# Reading a nanobody interface with an ArsR/SmtB family transcription factor

The target, an ArsR/SmtB family transcription factor from *Fibrella forsythiae*, possibly a single domain of it: MPYQPTSTFEQAAYLLKGIAHPLRMQILKLLEQTPGLSVTDLMDRLQAEQSLVSHHLTRMRRKGLVVAEREGKNAYYSLSDQRFVTIIDLILDSRQLKALLGKAARGLAT

The starting nanobody, numbered sequentially rather than by an antibody scheme: EVQLVESGGGVVQPGGSLRLSCVASRIDIGIKVMAWYRQTPGNQRDWLATIISDKKKIYADSVKGRFTVSRDNAKNTVYLQMNSLRPEDTALYYCRDASLDYWGQGTLVTVSS

The predicted pose of the binder on its target:
Amino acid sequence: MPYQPTSTFEQAAYLLKGIAHPLRMQILKLLEQTPGLSVTDLMDRLQAEQSLVSHHLTRMRRKGLVVAEREGKNAYYSLSDQRFVTIIDLILDSRQLKALLGKAARGLAT
Amino acid sequence: EVQLVESGGGVVQPGGSLRLSCVASRIDIGIKVMAWYRQTPGNQRDWLATIISDKKKIYADSVKGRFTVSRDNAKNTVYLQMNSLRPEDTALYYCRDASLDYWGQGTLVTVSS
Repeated sequence: MPYQPTSTFEQAAYLLKGIAHPLRMQILKLLEQTPGLSVTDLMDRLQAEQSLVSHHLTRMRRKGLVVAEREGKNAYYSLSDQRFVTIIDLILDSRQLKALLGKAARGLAT
Repeated sequence: EVQLVESGGGVVQPGGSLRLSCVASRIDIGIKVMAWYRQTPGNQRDWLATIISDKKKIYADSVKGRFTVSRDNAKNTVYLQMNSLRPEDTALYYCRDASLDYWGQGTLVTVSS
């Protein structure tokens, strides 16, 4: 393996922090389904403002979670690694998340 | 409301060719990112190809070199040309506008001897 001056877990946490946001997880799921989406495609699917979507895409690209290719004036995004979505799917299928969603659906006591 | 109608599926022998069509209404496919998928029973839909523009197209490794995506903006139609078909290409095929959360009925392709 190449030289690793920082701990493996510090580098793994860095990548996980790039995933850990509701909008970023949704973007990654959409890019798994369809590689080559523009900011406008993502805005429409997420019903989100351009500046917000662009902000999160820039953060994910800087961390290497997505790649961008230019065509004319637009950038088109794809996943760098499908395994980032596998992590999201494992969390989505977990007992702990299902329990949290069950509590939220029951609402709050008066 | 947007409608996407896939057609051109059928039964073909291994090594054969088919061209699938996707006719769109109420969207202009010439300004949209369009994509093709397929699904076998018991499995999730697999992405096959994305057409971003006439000159920028992306393919899954499993179909690269055998399938070609294209469009005819005057007919508002996206095509999937499938060559060198194999039995494992047997599936229900769908087209999609990448910006919409919508799936049509699809068109069935069966590759068998």

The target site combines helical Gln33, Asp41, Asp44 and Arg45, strand residues Glu69, Glu71, Tyr76 and Ser78, and loop residues Thr34 to Leu37 and Gln47. Every structure and change in binding here is computed, not measured.

Each mutant carries swaps in the template, the best nanobody so far. The starting template has no reliably modelled placement on the target.

## S53A and S99G

What happens when serines in CDR2 and CDR3 lose their hydroxyls?

Prediction: The mutant binds more weakly. Neither version docks convincingly, so contacts cannot say why. The template stays.

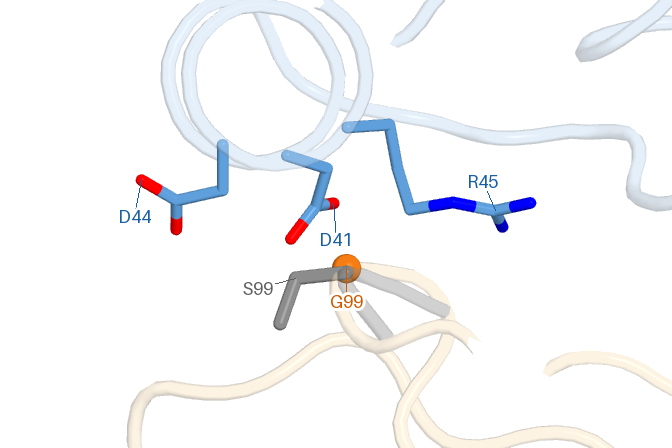
S99G beside target Asp41, Asp44 and Arg45, with old side chains gray, new ones orange and target residues blue. In every panel, a dashed line is a polar contact in that particular model; the description keeps to bonds found in a majority of the models.

## S99I and D101N

How does CDR3 fare with a branched hydrocarbon and one less negative charge?

Prediction: Affinity is lower. The placement remains uncertain, leaving no interface to interpret.

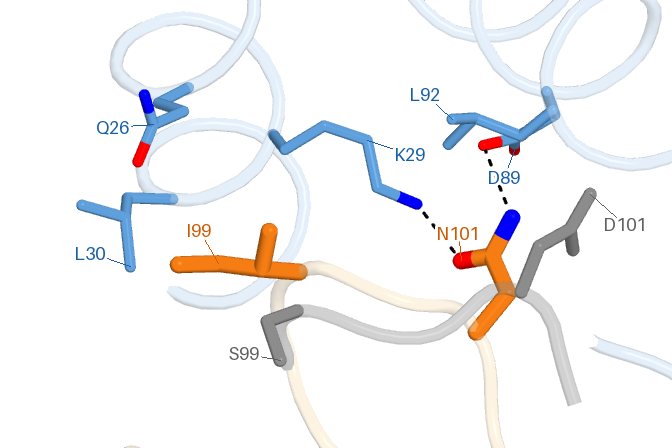
S99I and D101N near target Gln26, Lys29, Leu30, Asp89 and Leu92, with the old binder laid onto the new pose.

## V33S and I52L

What if a CDR1 valine turns polar and a CDR2 isoleucine moves its branch?

Prediction: The pair is damaging. Again, no dependable structure explains the result.

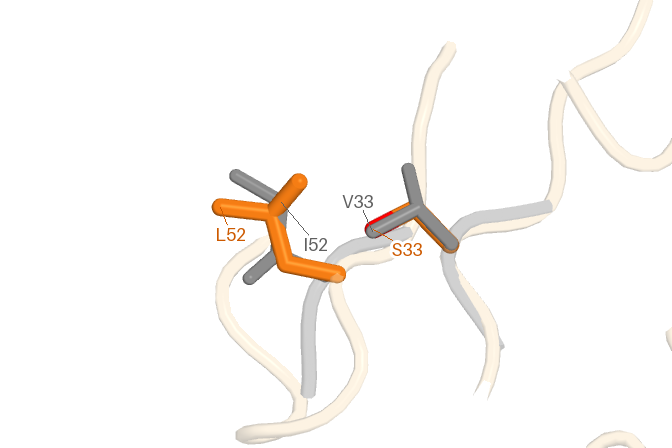
V33S and I52L, with the old binder laid onto the new pose and no target residue close enough to draw.

## L100S and D101R

Suppose CDR3 trades a leucine for serine and reverses the neighboring charge?

Prediction: The mutant binds more tightly and becomes the template. A credible pose emerges, with Ser100 grazing target Arg45, and Arg101 grazing target Arg45 and Gln47. Positive charge may suit the nearby target Asp41 and Asp44, though no salt bridge to them appears and neither swap is isolated.

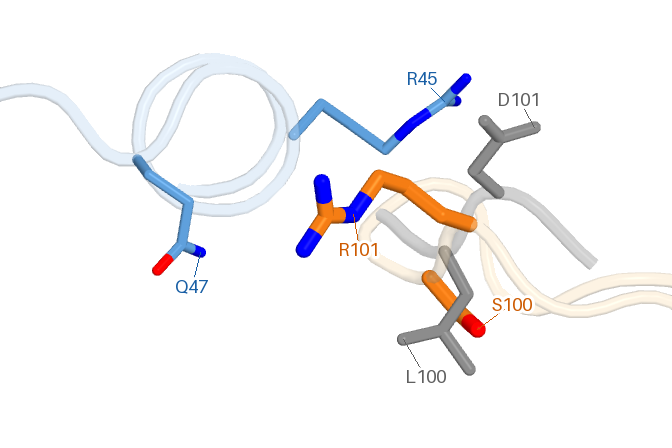
L100S and D101R beside target Arg45 and Gln47.

## T50V and S53N

Can CDR2 exchange two hydroxyls for a methyl and an amide?

Prediction: Affinity is far lower. In the template, Thr50 hydrogen-bonds to the backbone of target Pro35, while Ser53 lies against target Glu71 and hydrogen-bonds to it. Valine cannot make a side-chain hydrogen bond, and asparagine has a different reach. Either could explain why the mutant no longer docks reliably.

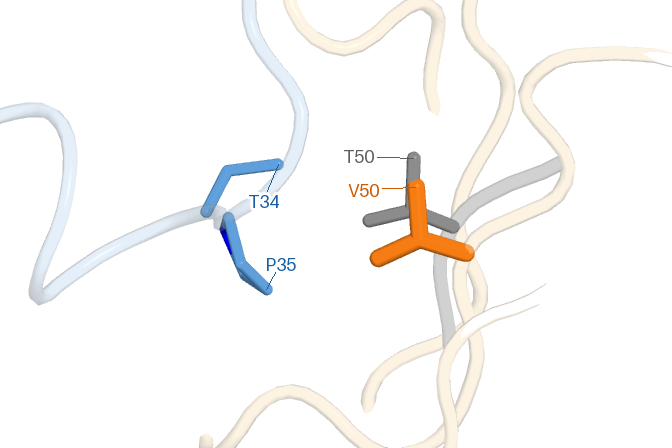
T50V beside target Thr34 and Pro35.

## I58N and S99K

What do an amide in CDR2 and a lysine in CDR3 bring?

Prediction: Together they are severely damaging. Ile58 skims target Pro35, Gly36 and Ser78, and Ser99 rests against target Asp41 and Asp44. Lysine complements those acids in charge, yet the pose becomes uncertain. It may be too long, or Ile58's nonpolar surface may be missed.

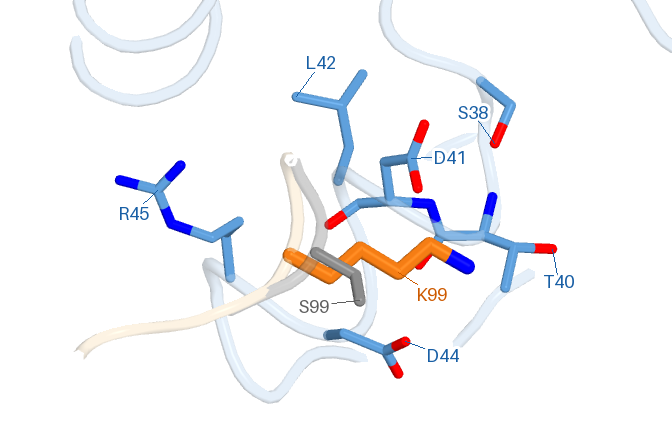
S99K laid onto the template's pose, near target Asp41, Asp44 and Arg45.

## A98G and S99G

What follows when adjacent CDR3 residues give up their side chains?

Prediction: The mutant binds far more tightly and is the new template. Gly98 keeps alanine's backbone hydrogen bond to target Arg45. Gly99 only brushes target Asp41, Asp44 and Arg45, while binder Asp97 loses its unfavorable closeness to target Asp41.

Glycine's flexibility plausibly lets the loop ease that repulsion. S99G also appeared in the first mutant, which fared worse, so its value may depend on the surrounding sequence.

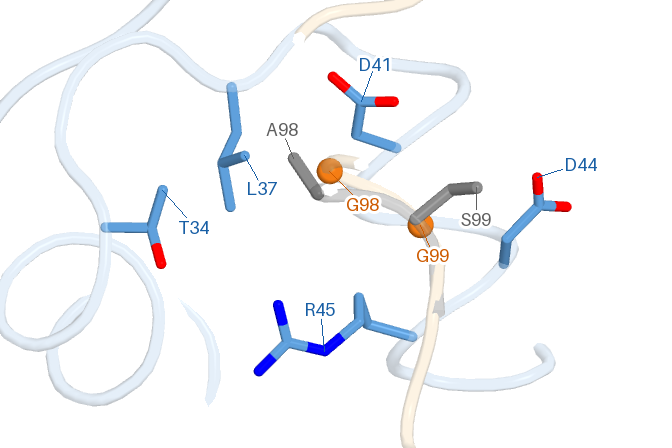
A98G and S99G near target Leu37, Asp41, Asp44 and Arg45.

## S53M and G98K

How are long side chains received at 53 and 98?

Prediction: Binding is much weaker, with no trustworthy pose. Methionine cannot reproduce Ser53's hydrogen bond to target Glu71. Lysine adds bulk and positive charge where the binder's backbone meets the positive target Arg45.

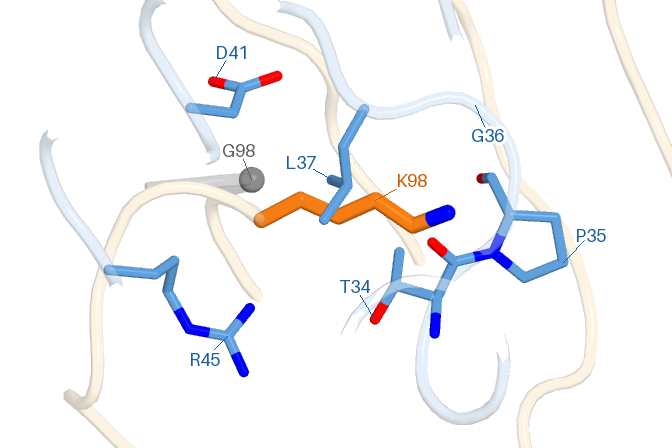
G98K laid onto the template's pose, near target Leu37, Asp41 and Arg45.

## R96H and G99M

What if CDR3 shortens an arginine and enlarges a glycine?

Prediction: Affinity falls steeply. Arg96 hydrogen-bonds to target Gln33, although it sits near the like charge of target Arg45. Histidine could ease that repulsion but may not reach the glutamine, and methionine may crowd the helix that Gly99 skims. The mutant finds no settled position.

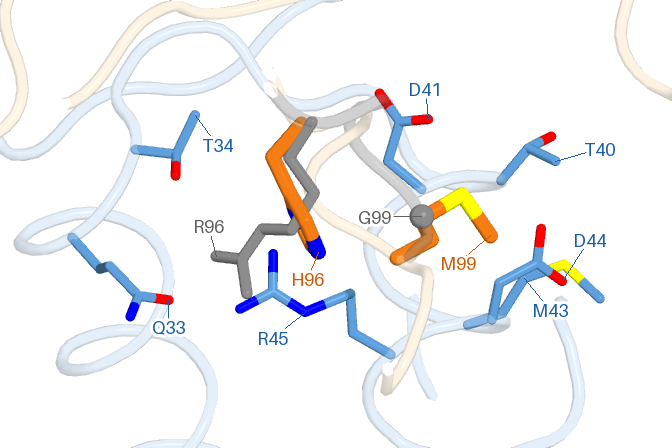
R96H and G99M laid onto the template's pose, near target Gln33, Asp41, Asp44 and Arg45.

## V33I and R101Y

How do an extra carbon in CDR1 and an aromatic ring in CDR3 fare?

Prediction: The combination is highly damaging. Binder Val33 nestles against target Asp41 and Tyr76, and Arg101 lies along target Arg45. Isoleucine may overfill a snug space, while tyrosine gives up charge and flexibility. With the docking now uncertain, the cause stays open.

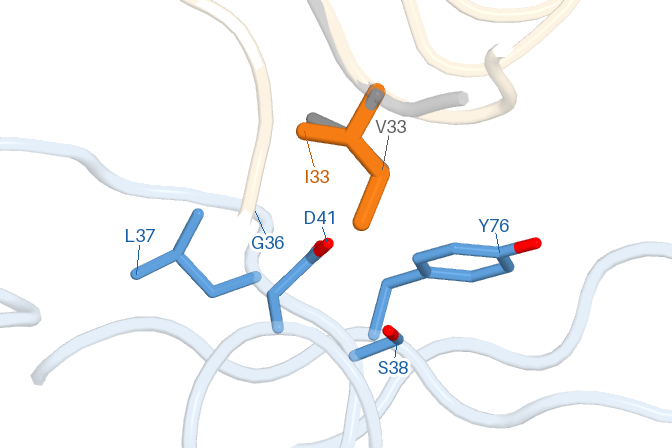
V33I laid onto the template's pose, near target Leu37, Asp41 and Tyr76.

## I31S and K56S

What comes of placing serines in CDR1 and CDR2?

Prediction: Affinity is higher, and this mutant becomes the template. Position 31 has no consistent target contact before or after. Lys56 lies against target Glu69 and forms a salt bridge with it, whereas Ser56 merely grazes target Glu69 and Glu71.

These contacts do not explain the gain, but the salt bridge appears dispensable. Exposed charge pairs often contribute little, because water competes for both partners.

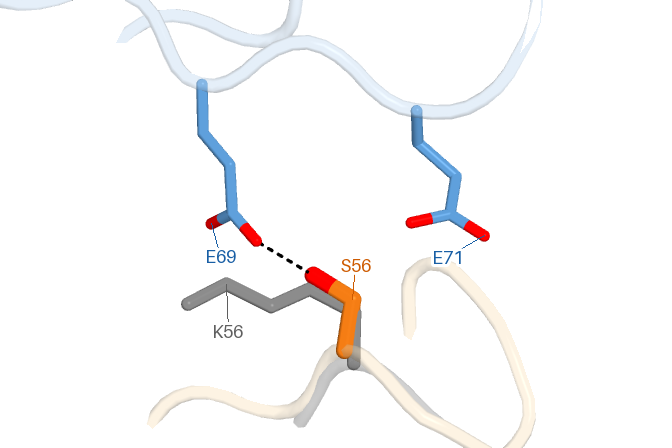
K56S beside target Glu69 and Glu71.

## S53R and G98V

What about arginine facing a target glutamate, together with valine at 98?

Prediction: The mutant binds far more weakly and loses its clear placement. Arginine matches target Glu71 in charge but may overshoot a distance that suits Ser53. Branched valine may restrict the backbone that bonds to target Arg45.

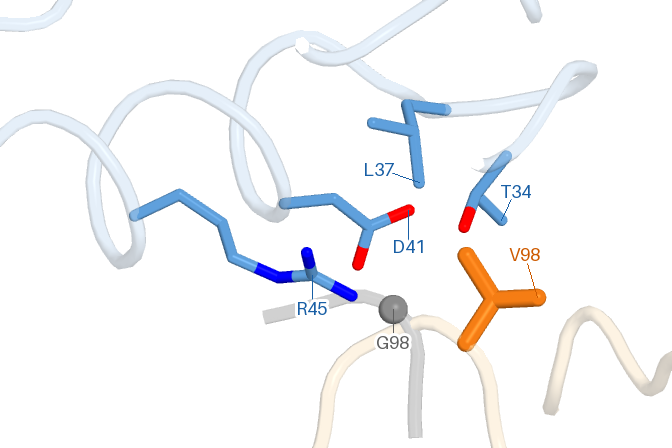
G98V near target Thr34, Leu37, Asp41 and Arg45.

## G98A and R101D

What happens when two CDR3 positions return to their starting residues?

Prediction: Affinity is much lower. Ala98 retains the backbone bond to target Arg45, but Asp101 only grazes that residue, where Arg101 rests against both it and target Gln47. Binder Ile58 loses its packing against target Pro35, and Gly99 loses a backbone hydrogen bond that the current template makes to target Asp41.

Binder Asp97 again approaches target Asp41. This repulsion also accompanied Ala98 earlier, suggesting that even a methyl there alters the loop's fit.

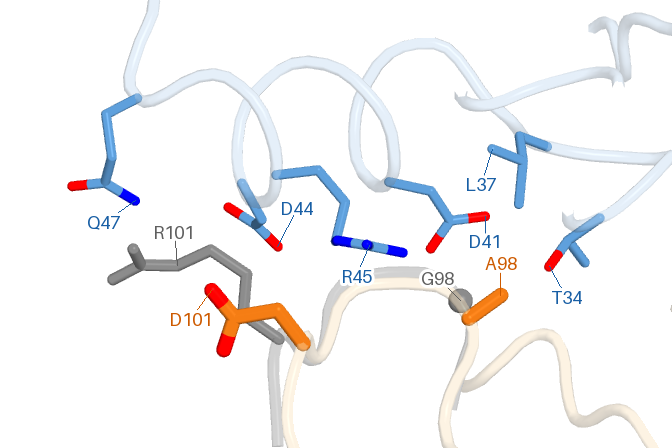
G98A and R101D near target Asp41, Asp44, Arg45 and Gln47.

## D97Y and G98S

Can CDR3 take a tyrosine at 97 and a serine at 98?

Prediction: The swaps are strongly damaging, and no stable placement emerges. Asp97 only lightly contacts target Arg45, but its charge may offset nearby arginines. A bulky ring there, or a side chain at 98, could also disturb the backbone bond to Arg45.

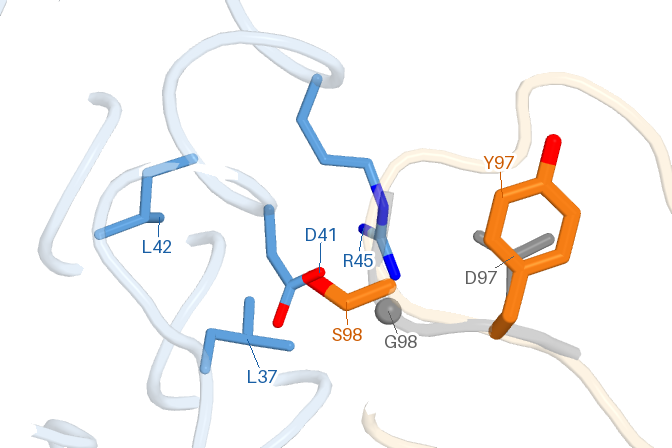
D97Y and G98S laid onto the template's pose, near target Leu37, Asp41, Leu42 and Arg45.

## R96V and G98N

What results from valine at 96 and an amide at 98?

Prediction: Binding is far weaker. Val96 makes no lasting contact, giving up the bond to target Gln33. Asn98 keeps the backbone bond to target Arg45, leans on target Thr34 and hydrogen-bonds to the backbone of target Pro35.

The nanobody shifts. Its Tyr37 bonds to the backbone of target Gln33, Ile52 meets target Glu69, and Arg101 forms a salt bridge with target Asp44. However, binder Trp47 leaves target Thr34, and Thr50 and Ser53 lose their hydrogen bonds. The new contacts apparently cannot repay these losses.

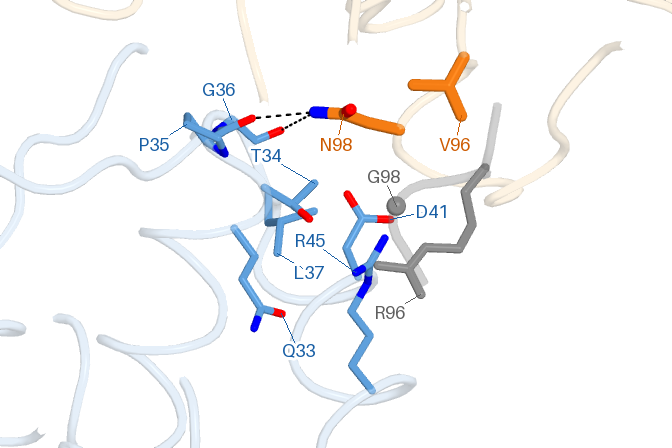
R96V and G98N near target Gln33, Thr34, Pro35 and Arg45.

## A35L and R101L

How do leucines fare in CDR1 and CDR3?

Prediction: Affinity is lower. Binder Leu35 presses against target Thr34, which alanine only brushes. Leu101 still lies against target Arg45 but lacks arginine's charge and its contact with target Gln47, which may outweigh the added packing.

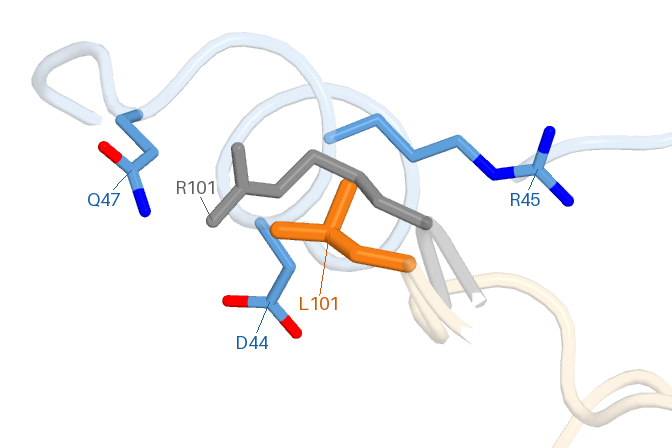
R101L beside target Asp44, Arg45 and Gln47.

## What this target wants

The best design carries I31S, K56S, A98G, S99G, L100S and D101R. It is predicted to bind far more tightly than the start, through a confidently modelled interface.

Its sequence: EVQLVESGGGVVQPGGSLRLSCVASRIDIGSKVMAWYRQTPGNQRDWLATIISDKSKIYADSVKGRFTVSRDNAKNTVYLQMNSLRPEDTALYYCRDGGSRYWGQGTLVTVSS

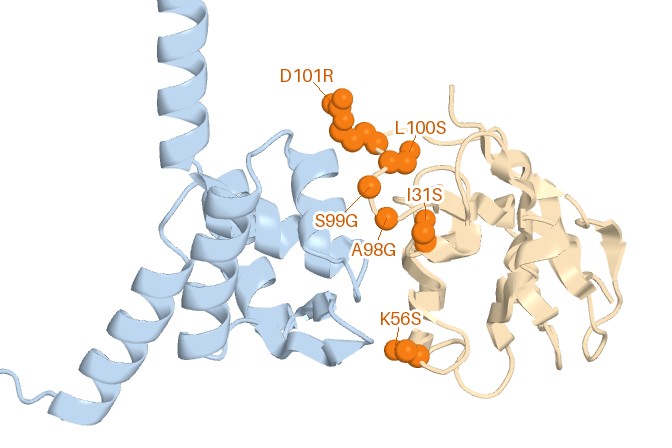
The final complex, with the target pale blue, the binder pale orange and side chains that differ from the start as orange spheres.

The predictions favor a small, flexible CDR3 stretch that binds through its backbone: Gly98 and Ser100 to target Arg45, and Gly99 to target Asp41. Long arginines flank it, with Arg96 bonding to target Gln33 and Arg101 lying against target Arg45 and Gln47.

Short hydroxyl side chains suit binder positions 50 and 53, bonding to the target's Pro35 backbone and Glu71. Binder Tyr37 hydrogen-bonds to target Thr34, while Trp47 and Ile58 pack against the same target loop. Nonpolar binder Val33 and Ile52 flank target Tyr76.

The predictions discourage side chains at 98, bulk at 53 or 99, replacing Arg101, and letting Asp97 approach target Asp41. Because the swaps come in pairs, these single-position preferences remain inferences.